Designing a helical minibinder against a DUF3783 protein

How can a small helical protein grip a surface that mixes grease with charge? The target, a DUF3783 domain-containing protein from Candidatus Egerieicola, presents leucines and a valine beside aspartates, a lysine and an arginine. A binder must cover the nonpolar groups without stranding the charged ones away from water. Every structure and binding effect here is computed, not measured.

Target sequence: MKARIVRQKRALLWGVDPAGEPAVSTIGICDRLGIVCRLPGKEGWTERVETLLDTPDTQGCPWEQPPLLLLSGLTDAELDDLLAQLRGAKAVWPYKAVVTPYNRSWSLEKLYRELEQEHRAVTGGGNEE

Starting binder, 67 residues: SIYAELVRYYRRAVRRNRDDREGLEEALEEFKALLKEIREAAQEQPALFNLYDRGLDIYNRGMRKLQ

The predicted pose of the binder on its target:
Amino acid sequence: MKARIVRQKRALLWGVDPAGEPAVSTIGICDRLGIVCRLPGKEGWTERVETLLDTPDTQGCPWEQPPLLLLSGLTDAELDDLLAQLRGAKAVWPYKAVVTPYNRSWSLEKLYRELEQEHRAVTGGGNEE
Amino acid sequence: SIYAELVRYYRRAVRRNRDDREGLEEALEEFKALLKEIREAAQEQPALFNLYDRGLDIYNRGMRKLQ
């Protein structure tokens, strides 16, 4: 018999228009899966990820850089299901990460810069041949 | 990273074994084990989750070919 701690499933959607894509499709999928979405405004850039996950906000911050999706509180099976549904809906998120005890105290800016740097390295390596 | 190189290796292995059911099954079993390792490492290295997501897509496409 499995006992699971009830967790707050959260998604932080950065760099998108809340009324556009990929936000609308992502919000719809998250609603069906019981994942609460956060769409902070521009002031969220320097805030801690954990604060942003806990703060209701639907302002959004559309910008010219690749958008970021952060996921918190999902099990492995829930993550795989979400990723599959995002692909099926063609909801493209160039940067994705899970929030962990390791990174939850980082500012959004710090986390984004880490992903940006590593994403370029991985993508560049994939184009070698 | 070593994980990125391994994901590329299994992407190629899945492609090469398209018409070899036994080879495809073996490659996907090994790839599944790798993806579990990447998912665990992503707990401490956030960028690895993007690699996991890309690998998961490749794996699921390969599994559909077995059916």

Each mutant is made from, and compared with, the working design, the best so far. Residues belong to the binder unless marked as the target's.

Q: Does D57->E/N60->R, in helix 3, reduce predicted binding?

A: Yes, it reduces it, and the mutant cannot be placed reliably. D57 forms a salt bridge with target R87, which N60 only grazes. A longer acid may misalign that pair, or the new arginine may repel target R87.

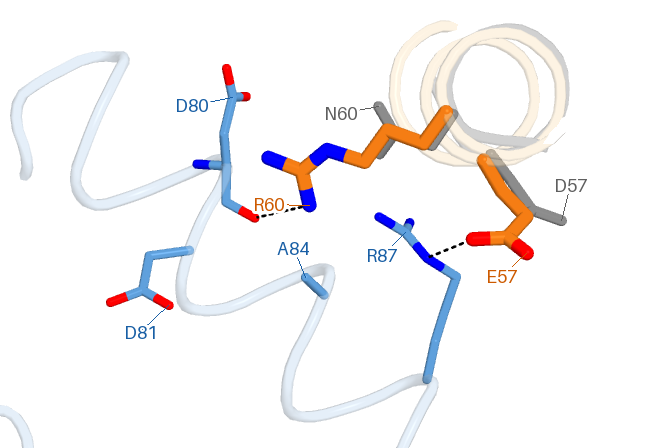
D57->E/N60->R near target D80, D81, A84 and R87, with old side chains gray, new ones orange and target residues blue. Dashes in these pictures mark polar contacts in a single prediction; the text counts only contacts that most of the models share.

Q: Weaker or stronger in the prediction: the binder with R39->P/N50->M?

A: Much weaker, with no dependable binding position. R39, in helix 2, pairs with target D76, while N50, in helix 3, hydrogen-bonds to the backbone of target K96. Neither replacement can keep those bonds, and proline may also distort the helix.

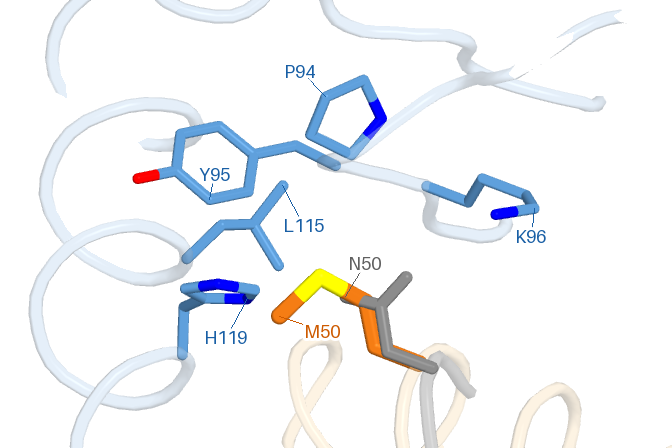
N50->M beside target P94, Y95 and K96.

Q: How would F49->W change the modelled interaction?

A: It would weaken it greatly, leaving the complex uncertain. From helix 3, F49 nestles among target L79, L83, K96, A97 and V98. Tryptophan is probably too bulky for this mostly nonpolar pocket.

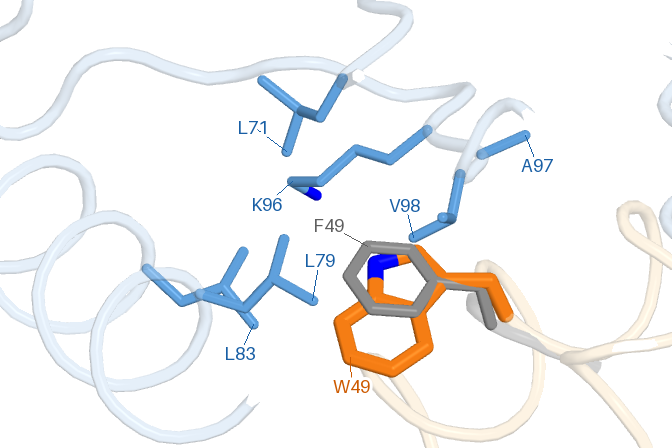
F49->W among target L71, L79, L83, K96, A97 and V98.

Q: True or false: Y52->I would boost predicted affinity.

A: False; it falls sharply, and no reliable arrangement emerges. Y52, in helix 3, leans against target L83 and hydrogen-bonds to target D80. Isoleucine stays greasy but has neither the ring's reach nor its hydroxyl.

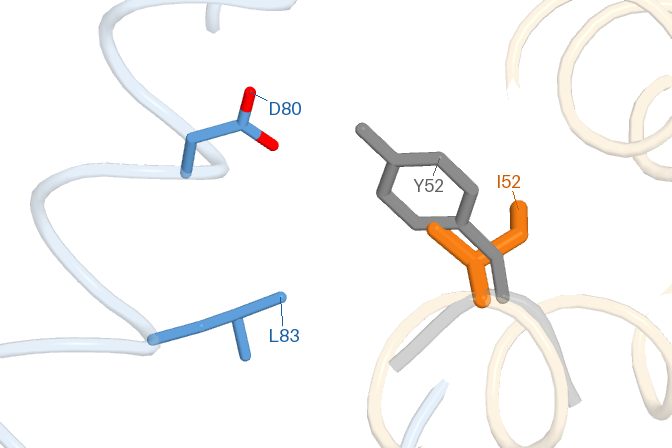
Y52->I with target D80 and L83.

Q: Does R39->A/D53->E reduce computed binding?

A: Yes, severely, and the docking becomes doubtful. Alanine cannot pair with target D76. In helix 3, D53 bridges target R87 and K96, a spacing that the longer glutamate may not fit. Either edit could be responsible.

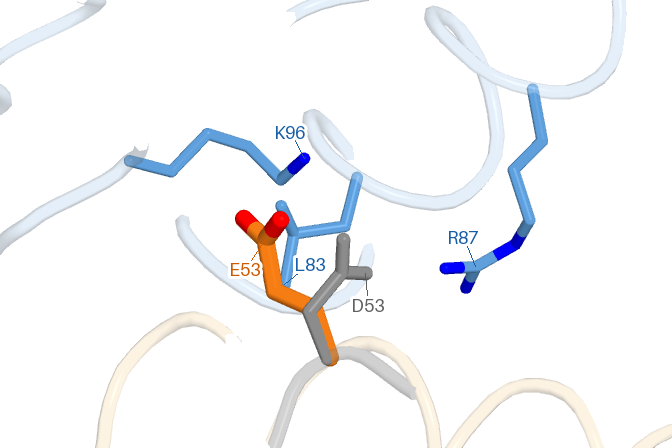
D53->E overlaid on the working design's pose, with target L83, R87 and K96.

Q: Weaker or stronger, as modelled: the binder with L48->Y?

A: Stronger. L48, in helix 3, has no consistent partner, whereas tyrosine reaches target V122, and L51 now meets that valine too. Covering extra nonpolar surface plausibly explains the gain. Y48 joins the working design.

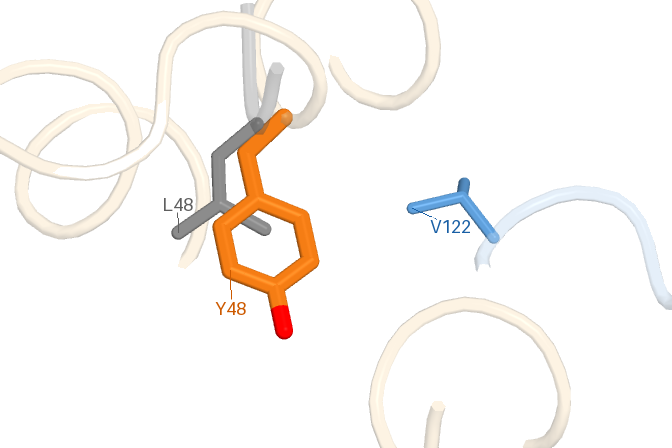
L48->Y with target V122.

Q: How would D57->S change the predicted interaction?

A: It would weaken it. Serine still touches target R87 but has no charge for a salt bridge, the likely cost. L51 also loses target V122.

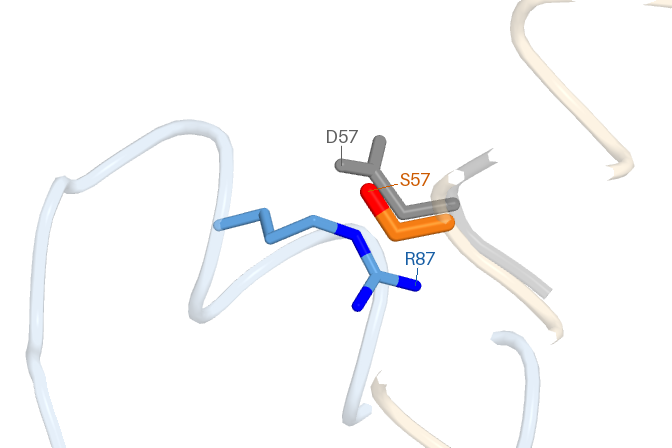
D57->S with target R87.

Q: True or false: R8->K/Y52->Q would raise computed affinity.

A: False; it drops steeply, with no trustworthy placement. R8, in helix 1, only brushes target T123. Glutamine can hydrogen-bond but lacks the ring that Y52 lays against target L83. Given the isoleucine result, position 52 is the likelier cause.

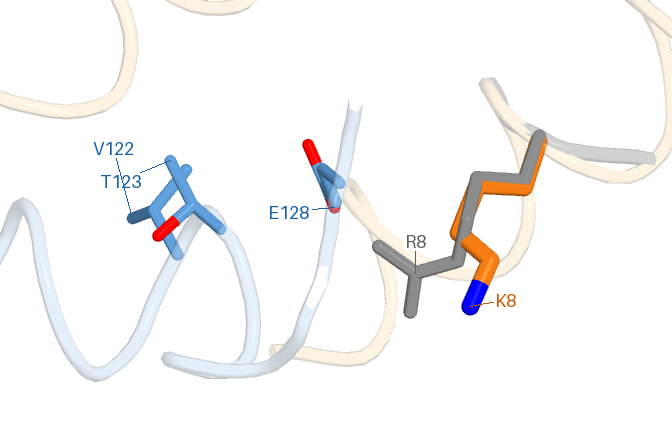
R8->K overlaid on the working design's pose, with target V122, T123 and E128.

Q: Does A47->V/F49->Y reduce modelled binding?

A: Yes, drastically, and the binding position is unresolved. A47, in helix 3, sits against target E118, where branched valine may crowd. Tyrosine would push a hydroxyl into the F49 pocket, which here includes target L71. Both are plausible liabilities.

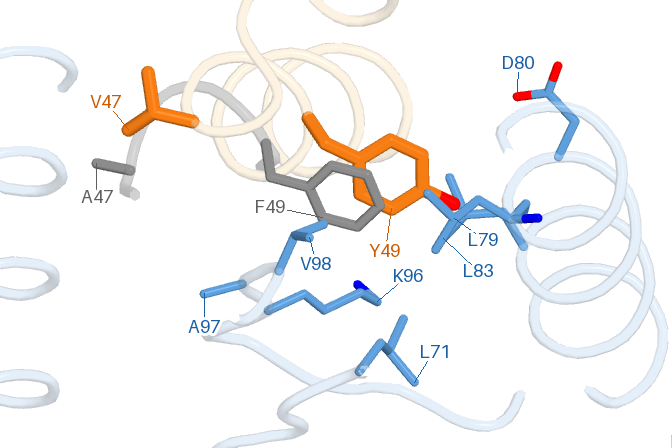
A47->V/F49->Y with target L71, L79, L83, K96, A97 and V98.

Q: Weaker or stronger by prediction: the binder with D57->N?

A: Weaker. Asparagine keeps the shape of aspartate and hydrogen-bonds to target R87, but the salt bridge goes, as does the contact between Y48 and target V122. Together with serine, this suggests that the charge matters.

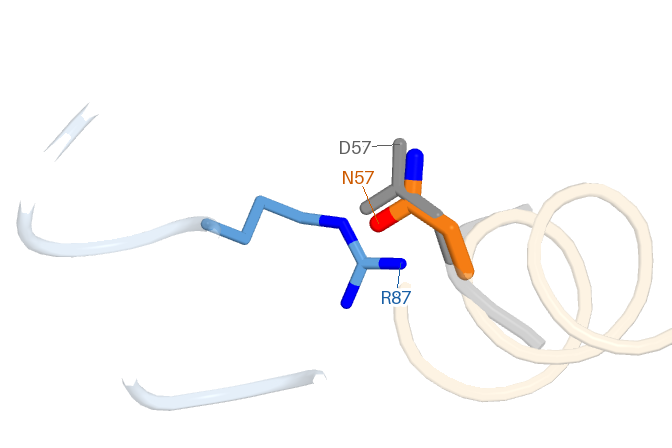
D57->N with target R87.

Q: How would L51->M change the computed interaction?

A: It would weaken it. L51, in helix 3, rests on target V122, while methionine merely skims target E118. Y48 loses target V122 and F49 loses target L71. R39 gains contact with target D76 and a salt bridge to target D80, apparently too little compensation.

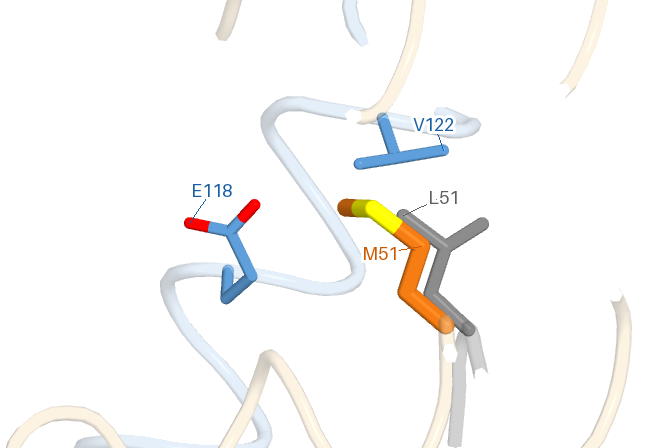
L51->M with target E118 and V122.

Q: True or false: Y52->R/L56->Y would improve predicted affinity.

A: False; it plunges, and the complex is poorly defined. Arginine could in principle pair with target D80, but it removes the Y52 ring. One turn along, L56 already lies against target D80, so tyrosine may crowd it. The two effects cannot be separated.

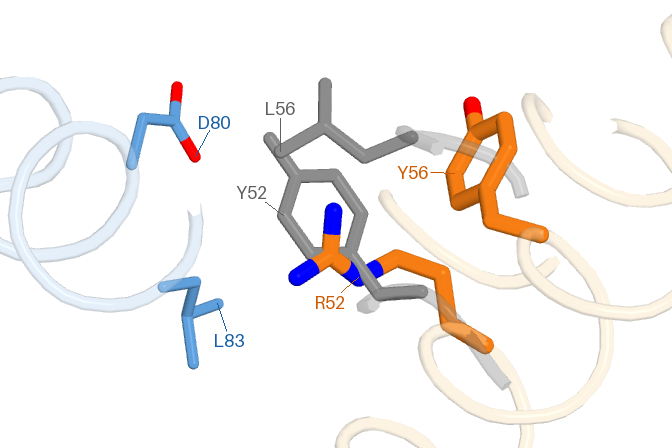
Y52->R/L56->Y with target D80 and L83.

Q: Does P46->G/N50->H reduce expected binding?

A: Yes, heavily, with no convincing fit. P46, early in helix 3, meets target W106, L111 and L115, and glycine gives up both that surface and its rigidity. Histidine may also disturb the N50 contacts with target Y95 and K96.

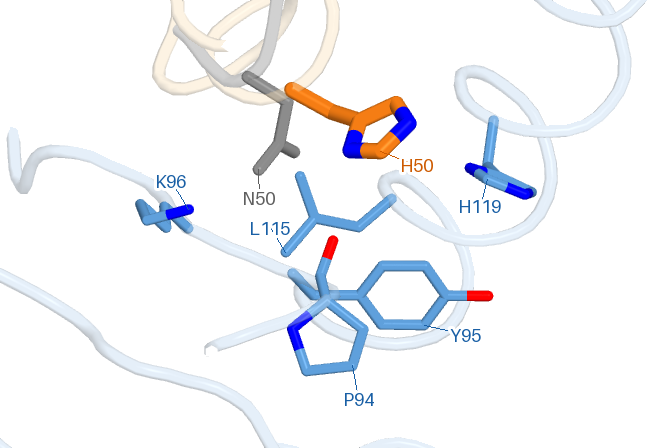
N50->H beside target P94, Y95 and K96.

Q: Weaker or stronger, as computed: the binder with R39->N?

A: Much weaker, and its placement is unreliable. Short, neutral asparagine cannot form the salt bridge to target D76. This lone edit suggests that losing R39 could also have been enough to undermine the earlier proline and alanine mutants.

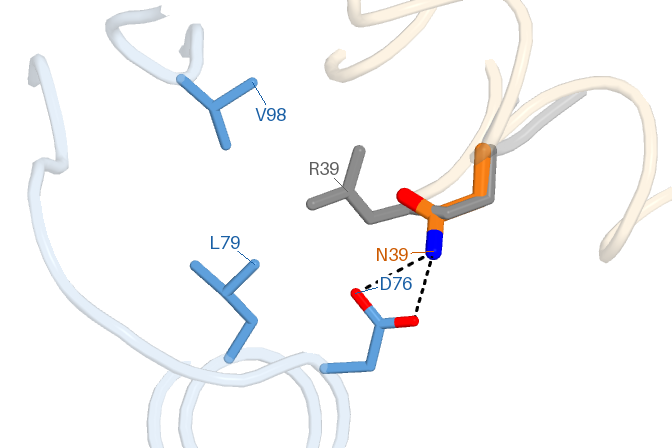
R39->N with target D76, L79 and V98.

Q: How would Q45->Y change the predicted interaction?

A: It would strengthen it. In the loop before helix 3, both glutamine and tyrosine only graze target E118, so the contacts do not explain the gain. Y45 is carried forward.

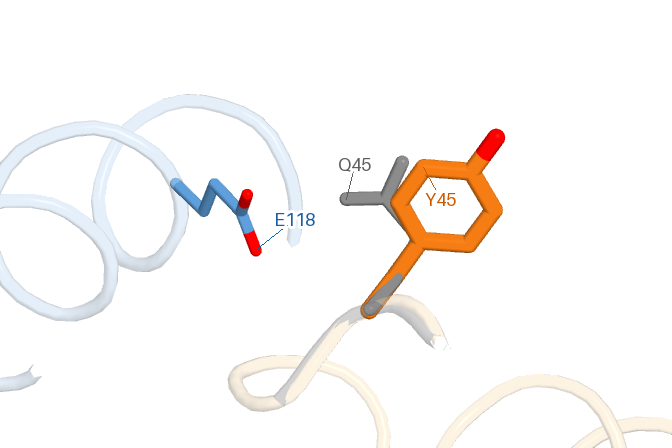
Q45->Y with target E118.

Q: True or false: A42->F/R54->E would boost modelled affinity.

A: True, it goes up. In helix 2, A42 hardly reaches target V98 and T100, whereas phenylalanine settles against target L79 and V98. In helix 3, R54 touches target E128, while glutamate lies loosely near target R87. Added nonpolar contact or a more suitable charge could be helping.

Elsewhere, R39 draws against target D76 and P46 loses target W106. N50 leaves target Y95 and trades its bond to the target K96 backbone for bonds to that lysine and the target P94 backbone. Both edits are kept.

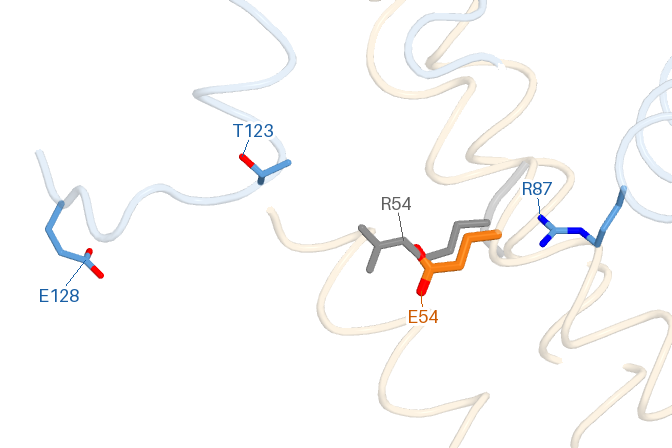
R54->E with target R87, T123 and E128.

Q: Does N50->Y reduce predicted binding?

A: No, it increases it. The hydrogen bonds to target P94 and K96 vanish and tyrosine finds no lasting partner, so the contacts offer no explanation. Those bonds appear dispensable here, hinting that the earlier methionine and histidine mutants may have suffered from their accompanying edits. Y50 stays.

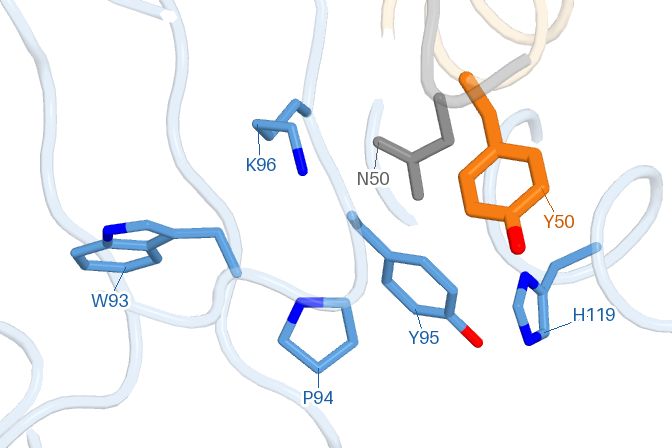
N50->Y with target W93, P94, Y95, K96 and H119.

Q: Weaker or stronger in the model: the binder with Y45->R?

A: Weaker. Y45 now has no stable target contact, and arginine only brushes target E118 despite their opposite charges. L51 regains target V122, so the contacts leave the loss unexplained.

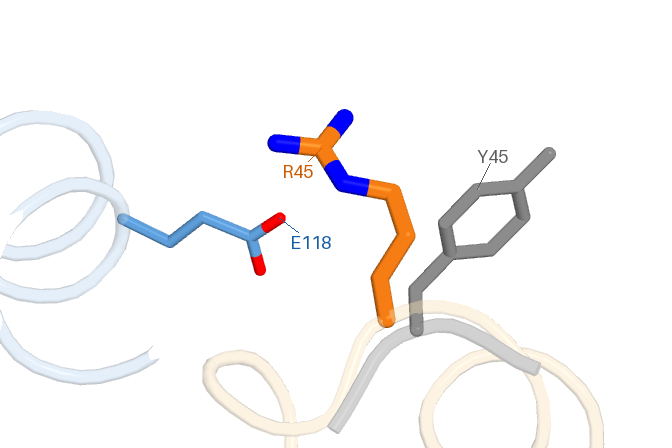
Y45->R with target E118.

The best design overall carries A42->F/Q45->Y/L48->Y/N50->Y/R54->E. It is predicted to bind far better than the starting binder, with a confidently modelled interface.

Final sequence: SIYAELVRYYRRAVRRNRDDREGLEEALEEFKALLKEIREAFQEYPAYFYLYDEGLDIYNRGMRKLQ

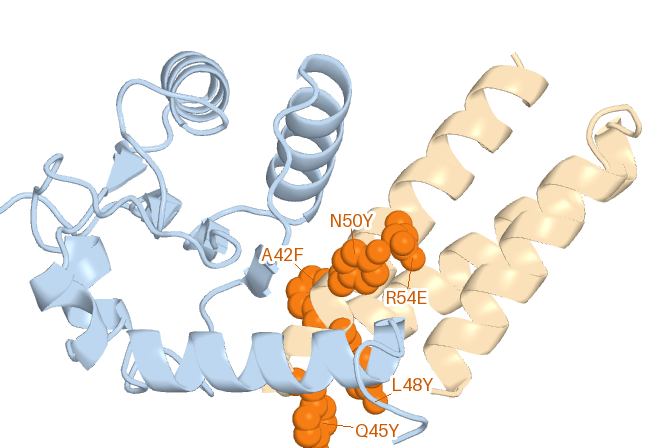
The final complex, with the target pale blue, the binder pale orange and side chains that differ from the start as orange spheres.

Q: What does this target want from a binder?

A: The predictions favor a nonpolar center on helices 2 and 3. Phenylalanine at 49 fills the pocket around target L79, L83 and V98, and tyrosine at 52 covers target L83 while bonding to target D80. F42 adds contact with target V98, though it was never tested alone. P46 meets target W106 and L111, A47 meets target E118, and L56 meets target D80 and L83.

Around that center, the predictions favor complementary charges: arginine at 39 for target D76, aspartate at 53 for target R87 and K96, and aspartate at 57 for target R87. Q43 and E44 extend the interface to target T100 and Y102. Tyrosines at 45, 48 and 50 each improve predicted binding, though none holds a firm target contact in the final model.

The predictions argue against enlarging F49, removing the Y52 ring, neutralizing R39 or D57, and placing methionine at 51 or arginine at 45.